The starting design is a nanobody that sits against the helices and neighbouring loops of a DUF2789 domain-containing protein from Oceanospirillaceae. Every structure and binding effect here is a computational prediction, and none comes from experiment.

Target sequence: MLYYDTEMQQLFKQLGLNDDPDSIDDFIEQNKIYTHELHIADAPCWSKSQSDFLRESIYYDSKWSDSIDELDIILRN

Starting nanobody: QVQLVESGGALVQPGGSLRLSCAASGFTFSIVNTRWYRQAPGKEREWVAGMRGRSGRISYEDSVKGRFTISRDDARNTVYLQMNSLKPEDTAVYYCNVLGLYEYWGQGTQVTVSS

Predicted starting complex, target first:
């Protein structure tokens, strides 16, 4: 069971996902990205609106960009 | 056209040092998140270090903390990985990776640590 900081929990809440540590752990285990060239926003686990949020947040370097980068790293580990 | 080109991989003795370079064309590193990954034979590709374009925040995988340093030279549009106190378990192909509007990977550079 991994510890997640407040910023990661806030990202999950923003995505409309359960943000408790156990739920974040479950999401990560269920949605690992094994295709190196796949952009995080194009992963199959996202709805259209979640995907758009992720891509736009990275593109505009929003306040979410740091947490999304961390999530991308975790999902590919 | 976007390109990432890694260089600097070599054969070194245990305890030695190397500096890897990742030169970019078609974008600037200051607007993307940059990472180094590595892949040893028969293993999964693993994250090693990262640098955030916006914040400049730097982070390292635990096994390389204190030995590896990521840095950026904006004038040359190049990211570096300084690797000190190299160990045989650091042997891998090292990849430069960026996350921005798109995700790009370099072709990799081989680092071999052996006596």
């Amino acid at each position: 069971m991994l510890y997640y900081d407040t910023e990661m929990q806030q990202l999950f809440k923003q995505l409309g996902l359960n943000d408790d540590p156990d739920s974040i752990d479950d999401f990560i285990e269920q949605n690992k990205i094994y295709t190196h060239e796949l952009h995080i926003a194009d992963a199959p686990c996202w709805s259209k609106s979640q995907s758009d949020f992720l891509r736009e947040s990275i593109y505009y370097d929003s306040k979410w960009s740091d947490s999304i980068d961390e999530l991308d790293i975790i999902l590919r580990n | 056209q976007v390109q990432l080109v890694e260089s600097g991989g070599a054969l070194v003795q245990p305890g030695g040092s190397l500096r890897l370079s990742c030169a970019a064309s078609g974008f600037t590193f200051s607007i993307v998140n940059t990472r180094w990954y590595r892949q040893a034979p028969g293993k999964e590709r693993e994250w090693v270090a990262g640098m955030r374009g916006r914040s400049g925040r730097i982070s390292y995988e635990d096994s390389v903390k204190g030995r590896f340093t990521i840095s950026r030279d904006d004038a040359r549009n190049t990211v570096y990985l300084q690797m000190n106190s190299l160990k045989p378990e650091d042997t891998a192909v090292y990849y430069c990776n960026v996350l921005g509007l798109y995700e790009y990977w370099g072709q990799g550079t081989q680092v071999t640590v052996s006596s």

Residues are numbered sequentially along each chain, without an antibody numbering scheme. The nanobody meets an acidic helical face with Asn33 and Arg35 of CDR1 and Arg52 of CDR2, all of which engage the target's Asp69. In CDR3, Leu99 nestles among the target's His39, Ile58 and Asp72, the backbone of Gly100 and Leu101 forms hydrogen bonds, and Glu103 pairs with the target's Arg76. From the framework, Trp47 rests against the target's Ile73, and Arg45 and Trp105 against its His36.

Each mutant makes its swaps in the best design so far and is compared with it.

## Positions 33 and 100

Can a mutant with leucine in place of Asn33 and alanine in place of Gly100 out-bind the starting design? No, it is predicted to fall short, with no reliable pose. Leucine cannot make Asn33's hydrogen bond to the target's Asp69, and alanine may disturb the backbone that bonds to its His39. Either swap could be responsible.

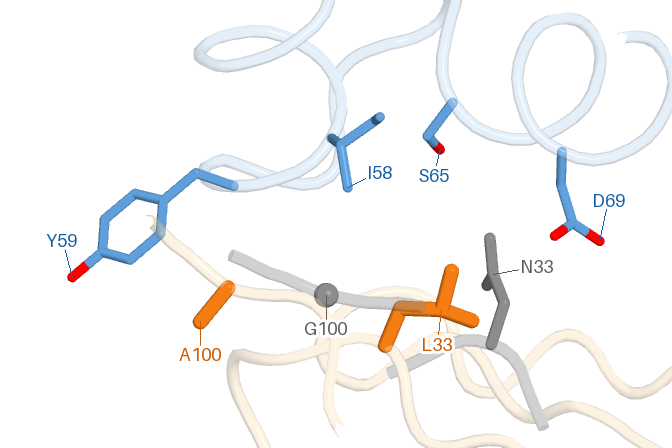
Leu33 and Ala100 with the target's Ile58, Tyr59, Ser65 and Asp69; old side chains are gray, new ones orange and target residues blue. Throughout, dashed lines are the polar contacts of just the one model drawn; the text counts only contacts that most of the models share.

## Position 103

Does arginine in place of Glu103 improve binding? No, predicted binding worsens, and the pose becomes uncertain. Glu103 lies near the target's like-charged Asp72 but forms a salt bridge with its Arg76. Reversing the charge plausibly turns that attraction into repulsion.

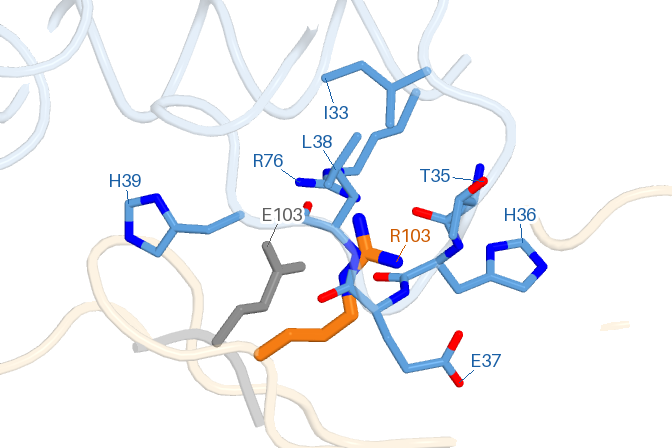
Arg103, laid onto the earlier pose, with the target's His36, Glu37, His39 and Arg76.

## Position 99

Which way, if any, would arginine in place of Leu99 move binding? Downward, by prediction, leaving no trustworthy pose. Leucine fits against the target's His39, Ile58 and Asp72. Despite the nearby acid, a long, charged side chain probably suits this partly greasy spot poorly.

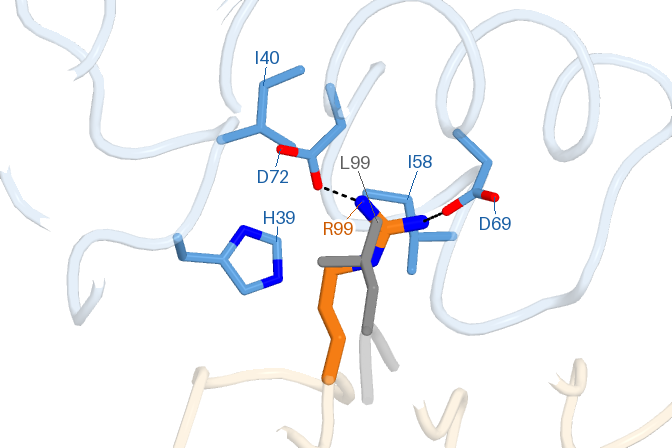
Arg99 with the target's His39, Ile40, Ile58, Asp69 and Asp72.

## Position 29

Can leucine in place of Phe29 give a tighter binder? No, it is predicted to bind less well, and its placement is unclear. Phe29 has no lasting contact with the target, so contacts do not explain this. It may support CDR1 from within.

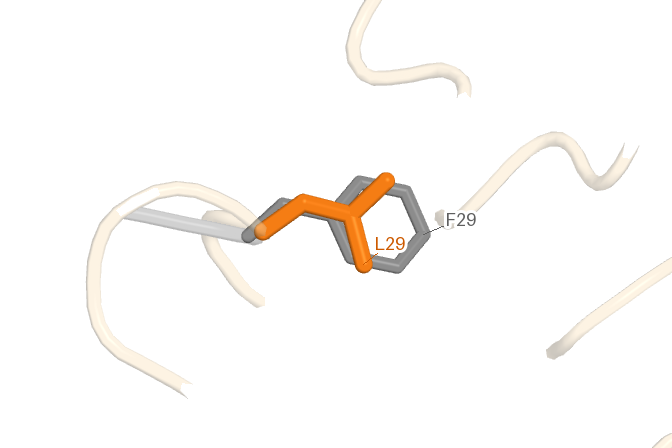
Leu29 in place of phenylalanine, with no target residue close enough to draw.

## Positions 55 and 102

Do asparagine in place of Ser55 and phenylalanine in place of Tyr102 improve binding? No, they make computed binding worse, and no dependable pose emerges. Ser55 only grazes the target's Asp66, and Tyr102 its His39, which offers little explanation.

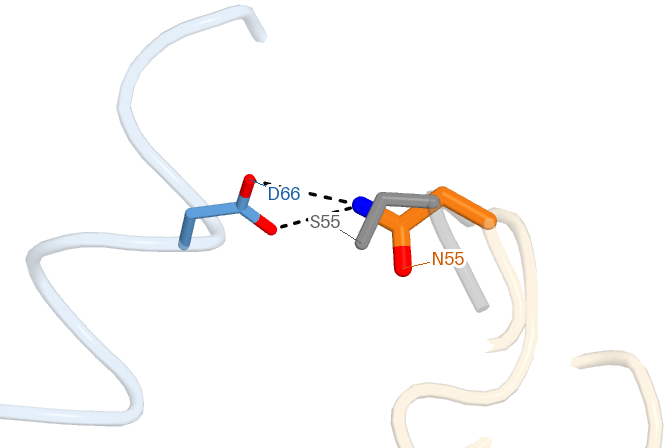
Asn55 with the target's Asp66.

## Position 102

In what direction would phenylalanine in place of Tyr102, on its own, move binding? Neither; the prediction stays about where it was. Either ring just brushes the target's His39, so the hydroxyl seems dispensable. Elsewhere, the binder's Glu103 gains contact with His39, while its Arg52 loses a hydrogen bond to the target's Asp66 backbone. This casts suspicion on Asn55 in the previous pair. The swap is not kept.

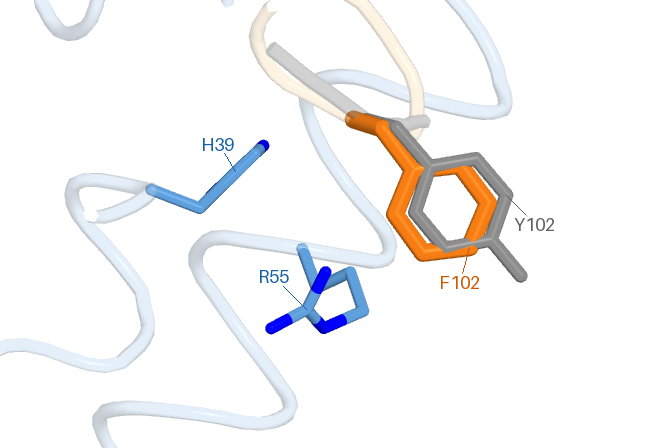
Phe102 with the target's His39 and Arg55.

## Position 33

Can the mutant with tyrosine in place of Asn33 beat the best design so far? No, it trails in the prediction and finds no convincing pose. Tyrosine can donate a hydrogen bond, but its hydroxyl sits at the end of a long, rigid side chain, perhaps too far out to replace asparagine's bond to the target's Asp69.

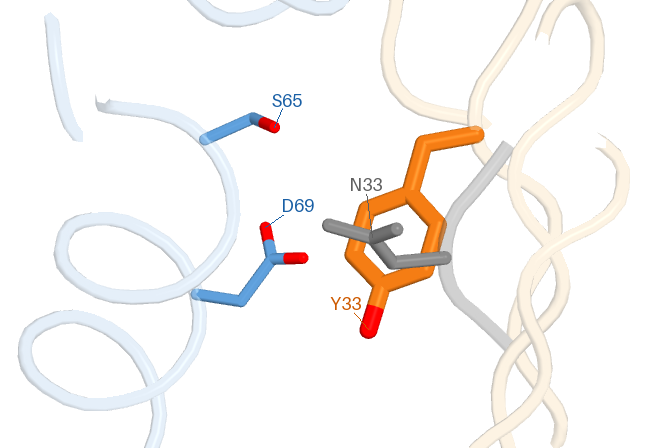
Tyr33 with the target's Ser65 and Asp69.

## Positions 55 and 101

Does binding improve with histidine in place of Ser55 and isoleucine in place of Leu101? No, it is expected to weaken, and the pose is in doubt. Leu101 leans against the target's Tyr59 while its backbone bonds to the target's His39 and Arg55. Isoleucine branches closer to the backbone and might upset this arrangement, though His55, at the binder's edge, could also be responsible.

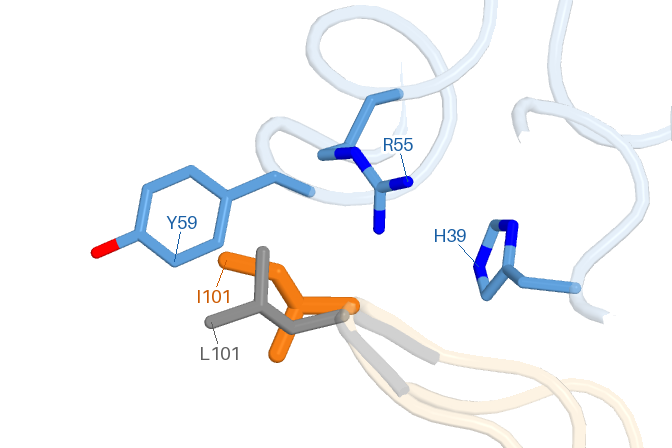
Ile101 with the target's His39, Arg55 and Tyr59.

## Positions 33 and 99

Where would proline in place of Asn33 and lysine in place of Leu99 take binding? Downward, in the model, with no settled pose. Proline cannot donate a hydrogen bond to the target's Asp69 and constrains the backbone, while lysine brings charge beside the target's Ile58. Their effects cannot be separated.

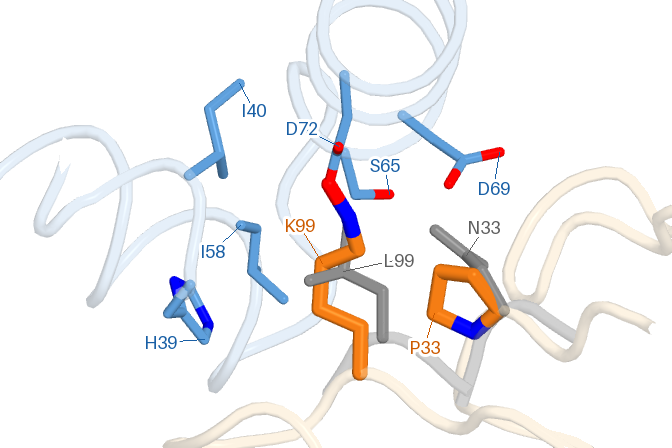
Pro33 and Lys99 with the target's His39, Ile58, Ser65, Asp69 and Asp72.

## Position 99

Can phenylalanine in place of Leu99 outdo the best design so far? No, predicted binding is weaker, and the pose is unreliable. The side chain stays hydrophobic, so the inference is that shape also matters among the target's His39, Ile58 and Asp72.

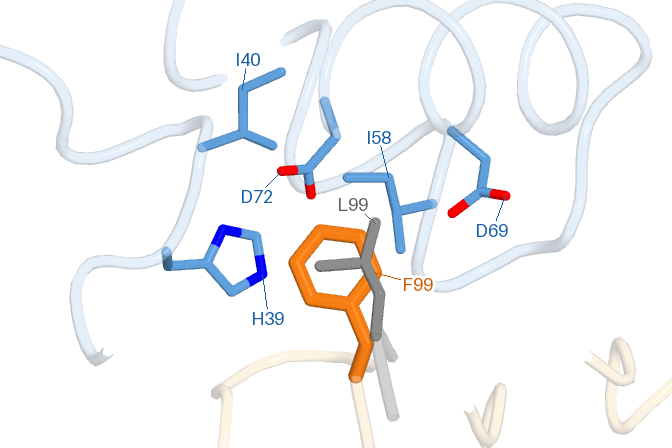
Phe99 with the target's His39, Ile40, Ile58, Asp69 and Asp72.

## Positions 34 and 103

Do valine in place of Thr34 and methionine in place of Glu103 improve binding? Yes, the predicted gain is large, and both are carried forward. Methionine gives up the salt bridge to the target's Arg76, but removes a negative charge near its Asp72 and settles against its His39. A neutral, flexible side chain may suit a spot flanked by both charges. The gain comes even though the binder's Arg35 now lies near the like-charged Arg76.

Neither residue at position 34 holds a contact with the target, though valine could help the nanobody's own packing. Neither swap can claim the credit alone.

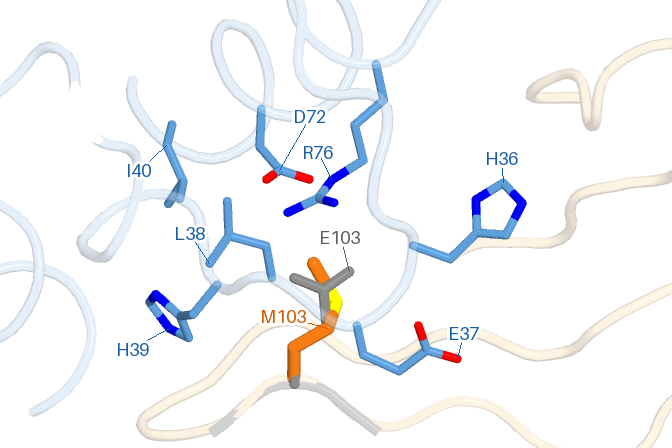
Met103 with the target's Glu37, His39, Asp72 and Arg76.

## Position 99

Which way would isoleucine in place of Leu99 shift binding? Downward, according to the prediction. Isoleucine keeps contact with the target's His39 but loses Ile58 and Asp72. The binder's Met103 and Trp105 pick up contacts along the target's loop around Glu37, apparently without compensating. Even at equal size, the position of a branch seems to matter.

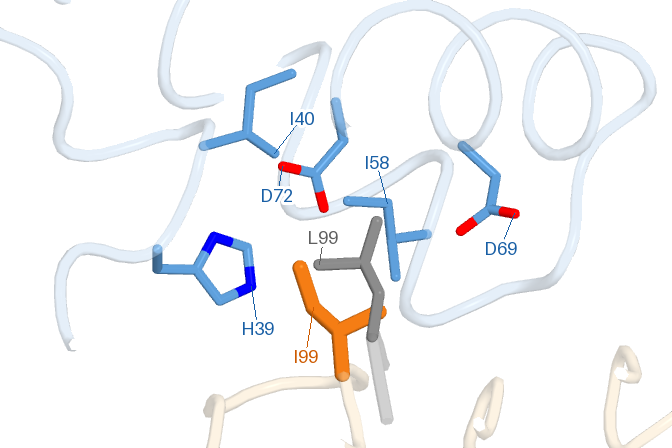
Ile99 with the target's His39, Ile58 and Asp72.

## Position 102

Can phenylalanine in place of Tyr102 come out ahead, now that Val34 and Met103 are present? No, the prediction is roughly a tie. Tyrosine skims the target's His39 and Arg55, and phenylalanine only His39. Again the hydroxyl seems to matter little, and tyrosine stays.

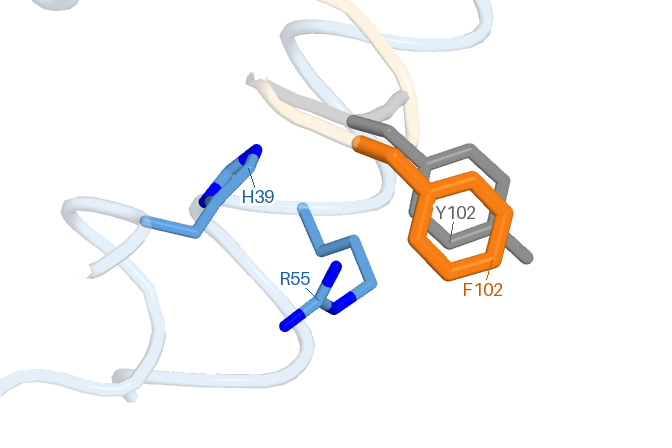
Phe102 with the target's His39 and Arg55.

## Position 55

Does leucine in place of Ser55 improve binding? Yes, predicted binding strengthens, and the swap is kept. In the best design so far, Ser55 hydrogen-bonds to the target's Asp66, whereas leucine makes no persistent contact. However, the binder's Asn33 gains a hydrogen bond to the target's Ser65, and the backbone of its Arg54 gains one to the target's Asp61. The benefit may be indirect, through how the loops settle.

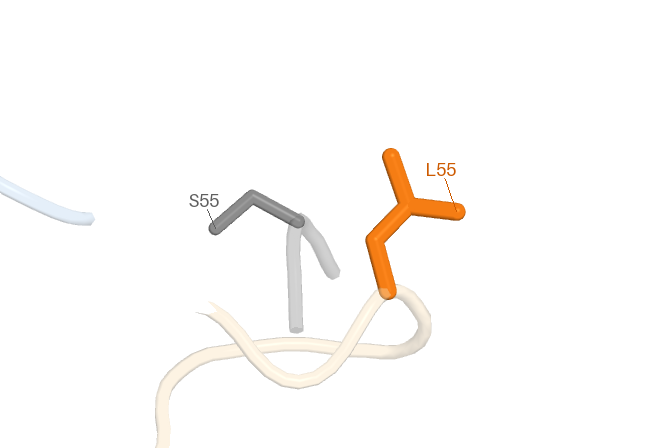
Leu55, with the old binder laid onto the new pose and no target residue close enough to draw.

## Position 33

In what direction would glycine in place of Asn33 move binding? Sharply downward, by computation, with no credible pose. Asn33 now hydrogen-bonds to both Ser65 and Asp69 of the target. Glycine has no side chain to do this and may also loosen the loop.

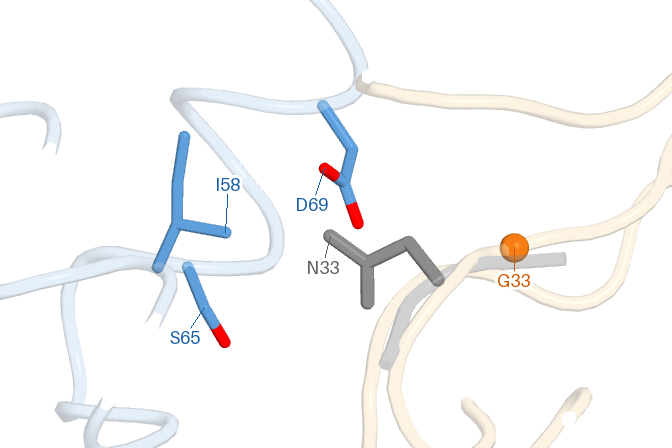
Gly33 with the target's Ile58, Ser65 and Asp69.

## Position 99

Can phenylalanine in place of Leu99 win in this changed setting? No, it is predicted to fall far short. The ring keeps leucine's partners and also reaches the target's Ile40, Ile68 and Asp69, but the binder's Asn33 loses its bond to the target's Ser65. The added contact may reflect crowding more than a better fit.

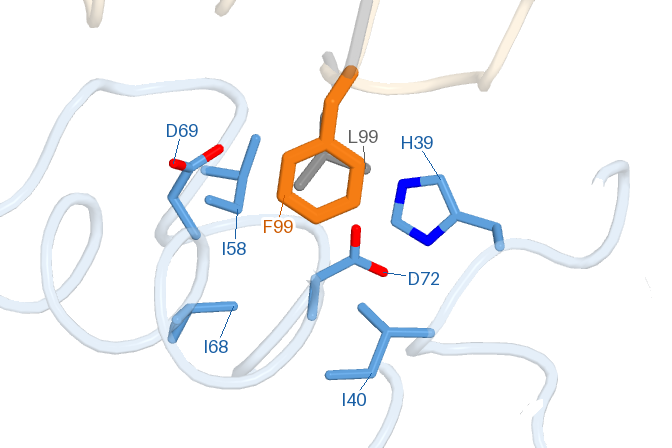
Phe99 with the target's His39, Ile40, Ile58, Ile68, Asp69 and Asp72.

## Position 33

Does histidine in place of Asn33 improve binding? Yes, the modelled binding is stronger, and histidine is carried forward. It gives up the hydrogen bond to the target's Asp69, but bonds to both the side chain and the backbone of its Ser65 and lies against both residues. A compact polar ring seems to combine hydrogen bonding with a snug fit, although the binder's Met103 loses touch with the target's His39.

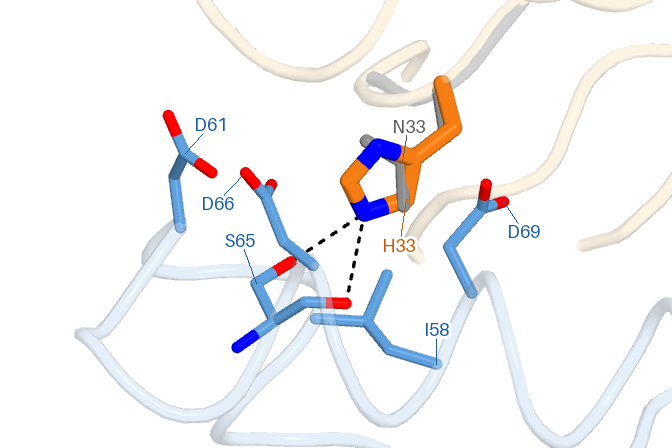
His33 with the target's Asp61, Ser65, Asp66 and Asp69.

## Positions 54 and 101

Where would isoleucine in place of Arg54 and aspartate in place of Leu101 take binding? Far downward, in the prediction. Both positions keep their backbone hydrogen bonds, to the target's Asp61 and Arg55 respectively. Asp101 still touches the target's Tyr59 but no longer nestles against its Arg55, and the binder's Arg52 loses contact with the target's Glu70. Together the swaps remove a positive charge and add a negative one against an acidic target, a plausible cost that cannot be pinned on either alone.

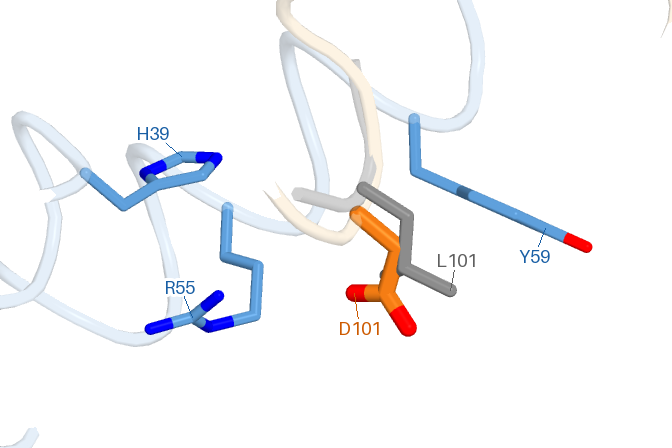
Asp101 with the target's His39, Arg55 and Tyr59.

## What this target wants

The best design overall carries His33, Val34, Leu55 and Met103. It has a confidently modelled interface and is predicted to bind far better than the start.

Final nanobody: QVQLVESGGALVQPGGSLRLSCAASGFTFSIVHVRWYRQAPGKEREWVAGMRGRLGRISYEDSVKGRFTISRDDARNTVYLQMNSLKPEDTAVYYCNVLGLYMYWGQGTQVTVSS

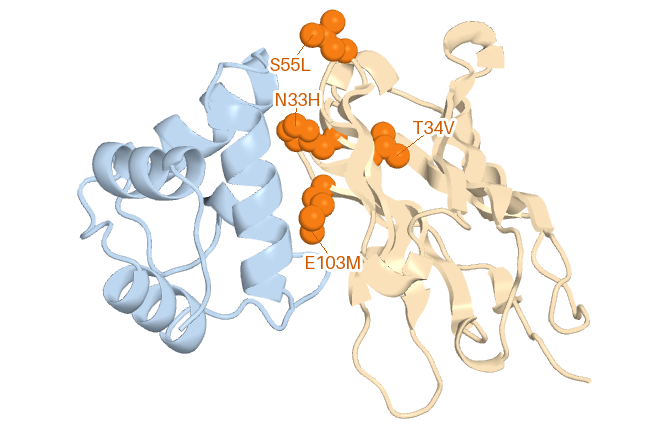
The final complex, with the target pale blue, the binder pale orange and side chains that differ from the start as orange spheres.

The predictions favor a binder that meets the target's acids with positive charge. Arg35 pairs with Asp69 and Asp72, Arg52 with Asp69, and Arg57 with Asp61 and Asp66, while the framework covers the target's His36 and Ile73. These binder residues were never swapped, so their importance is inferred from contacts.

Among the positions tested, the predictions favor a compact polar side chain at 33, with histidine best against the target's Ser65 and Asp69, and leucine at 99, between its His39, Ile58 and Asp72. They favor retaining Gly100 and Leu101, whose backbone grips the target, although these were only changed in pairs. Neutral methionine at 103, which ends up against the target's Glu37 and Arg76, does well together with Val34. Leucine helps at 55, and either tyrosine or phenylalanine serves at 102.

They argue against glycine or tyrosine at 33, charge, bulk or altered branching at 99, arginine at 103, leucine at 29, and the pairing of Ile54 with Asp101.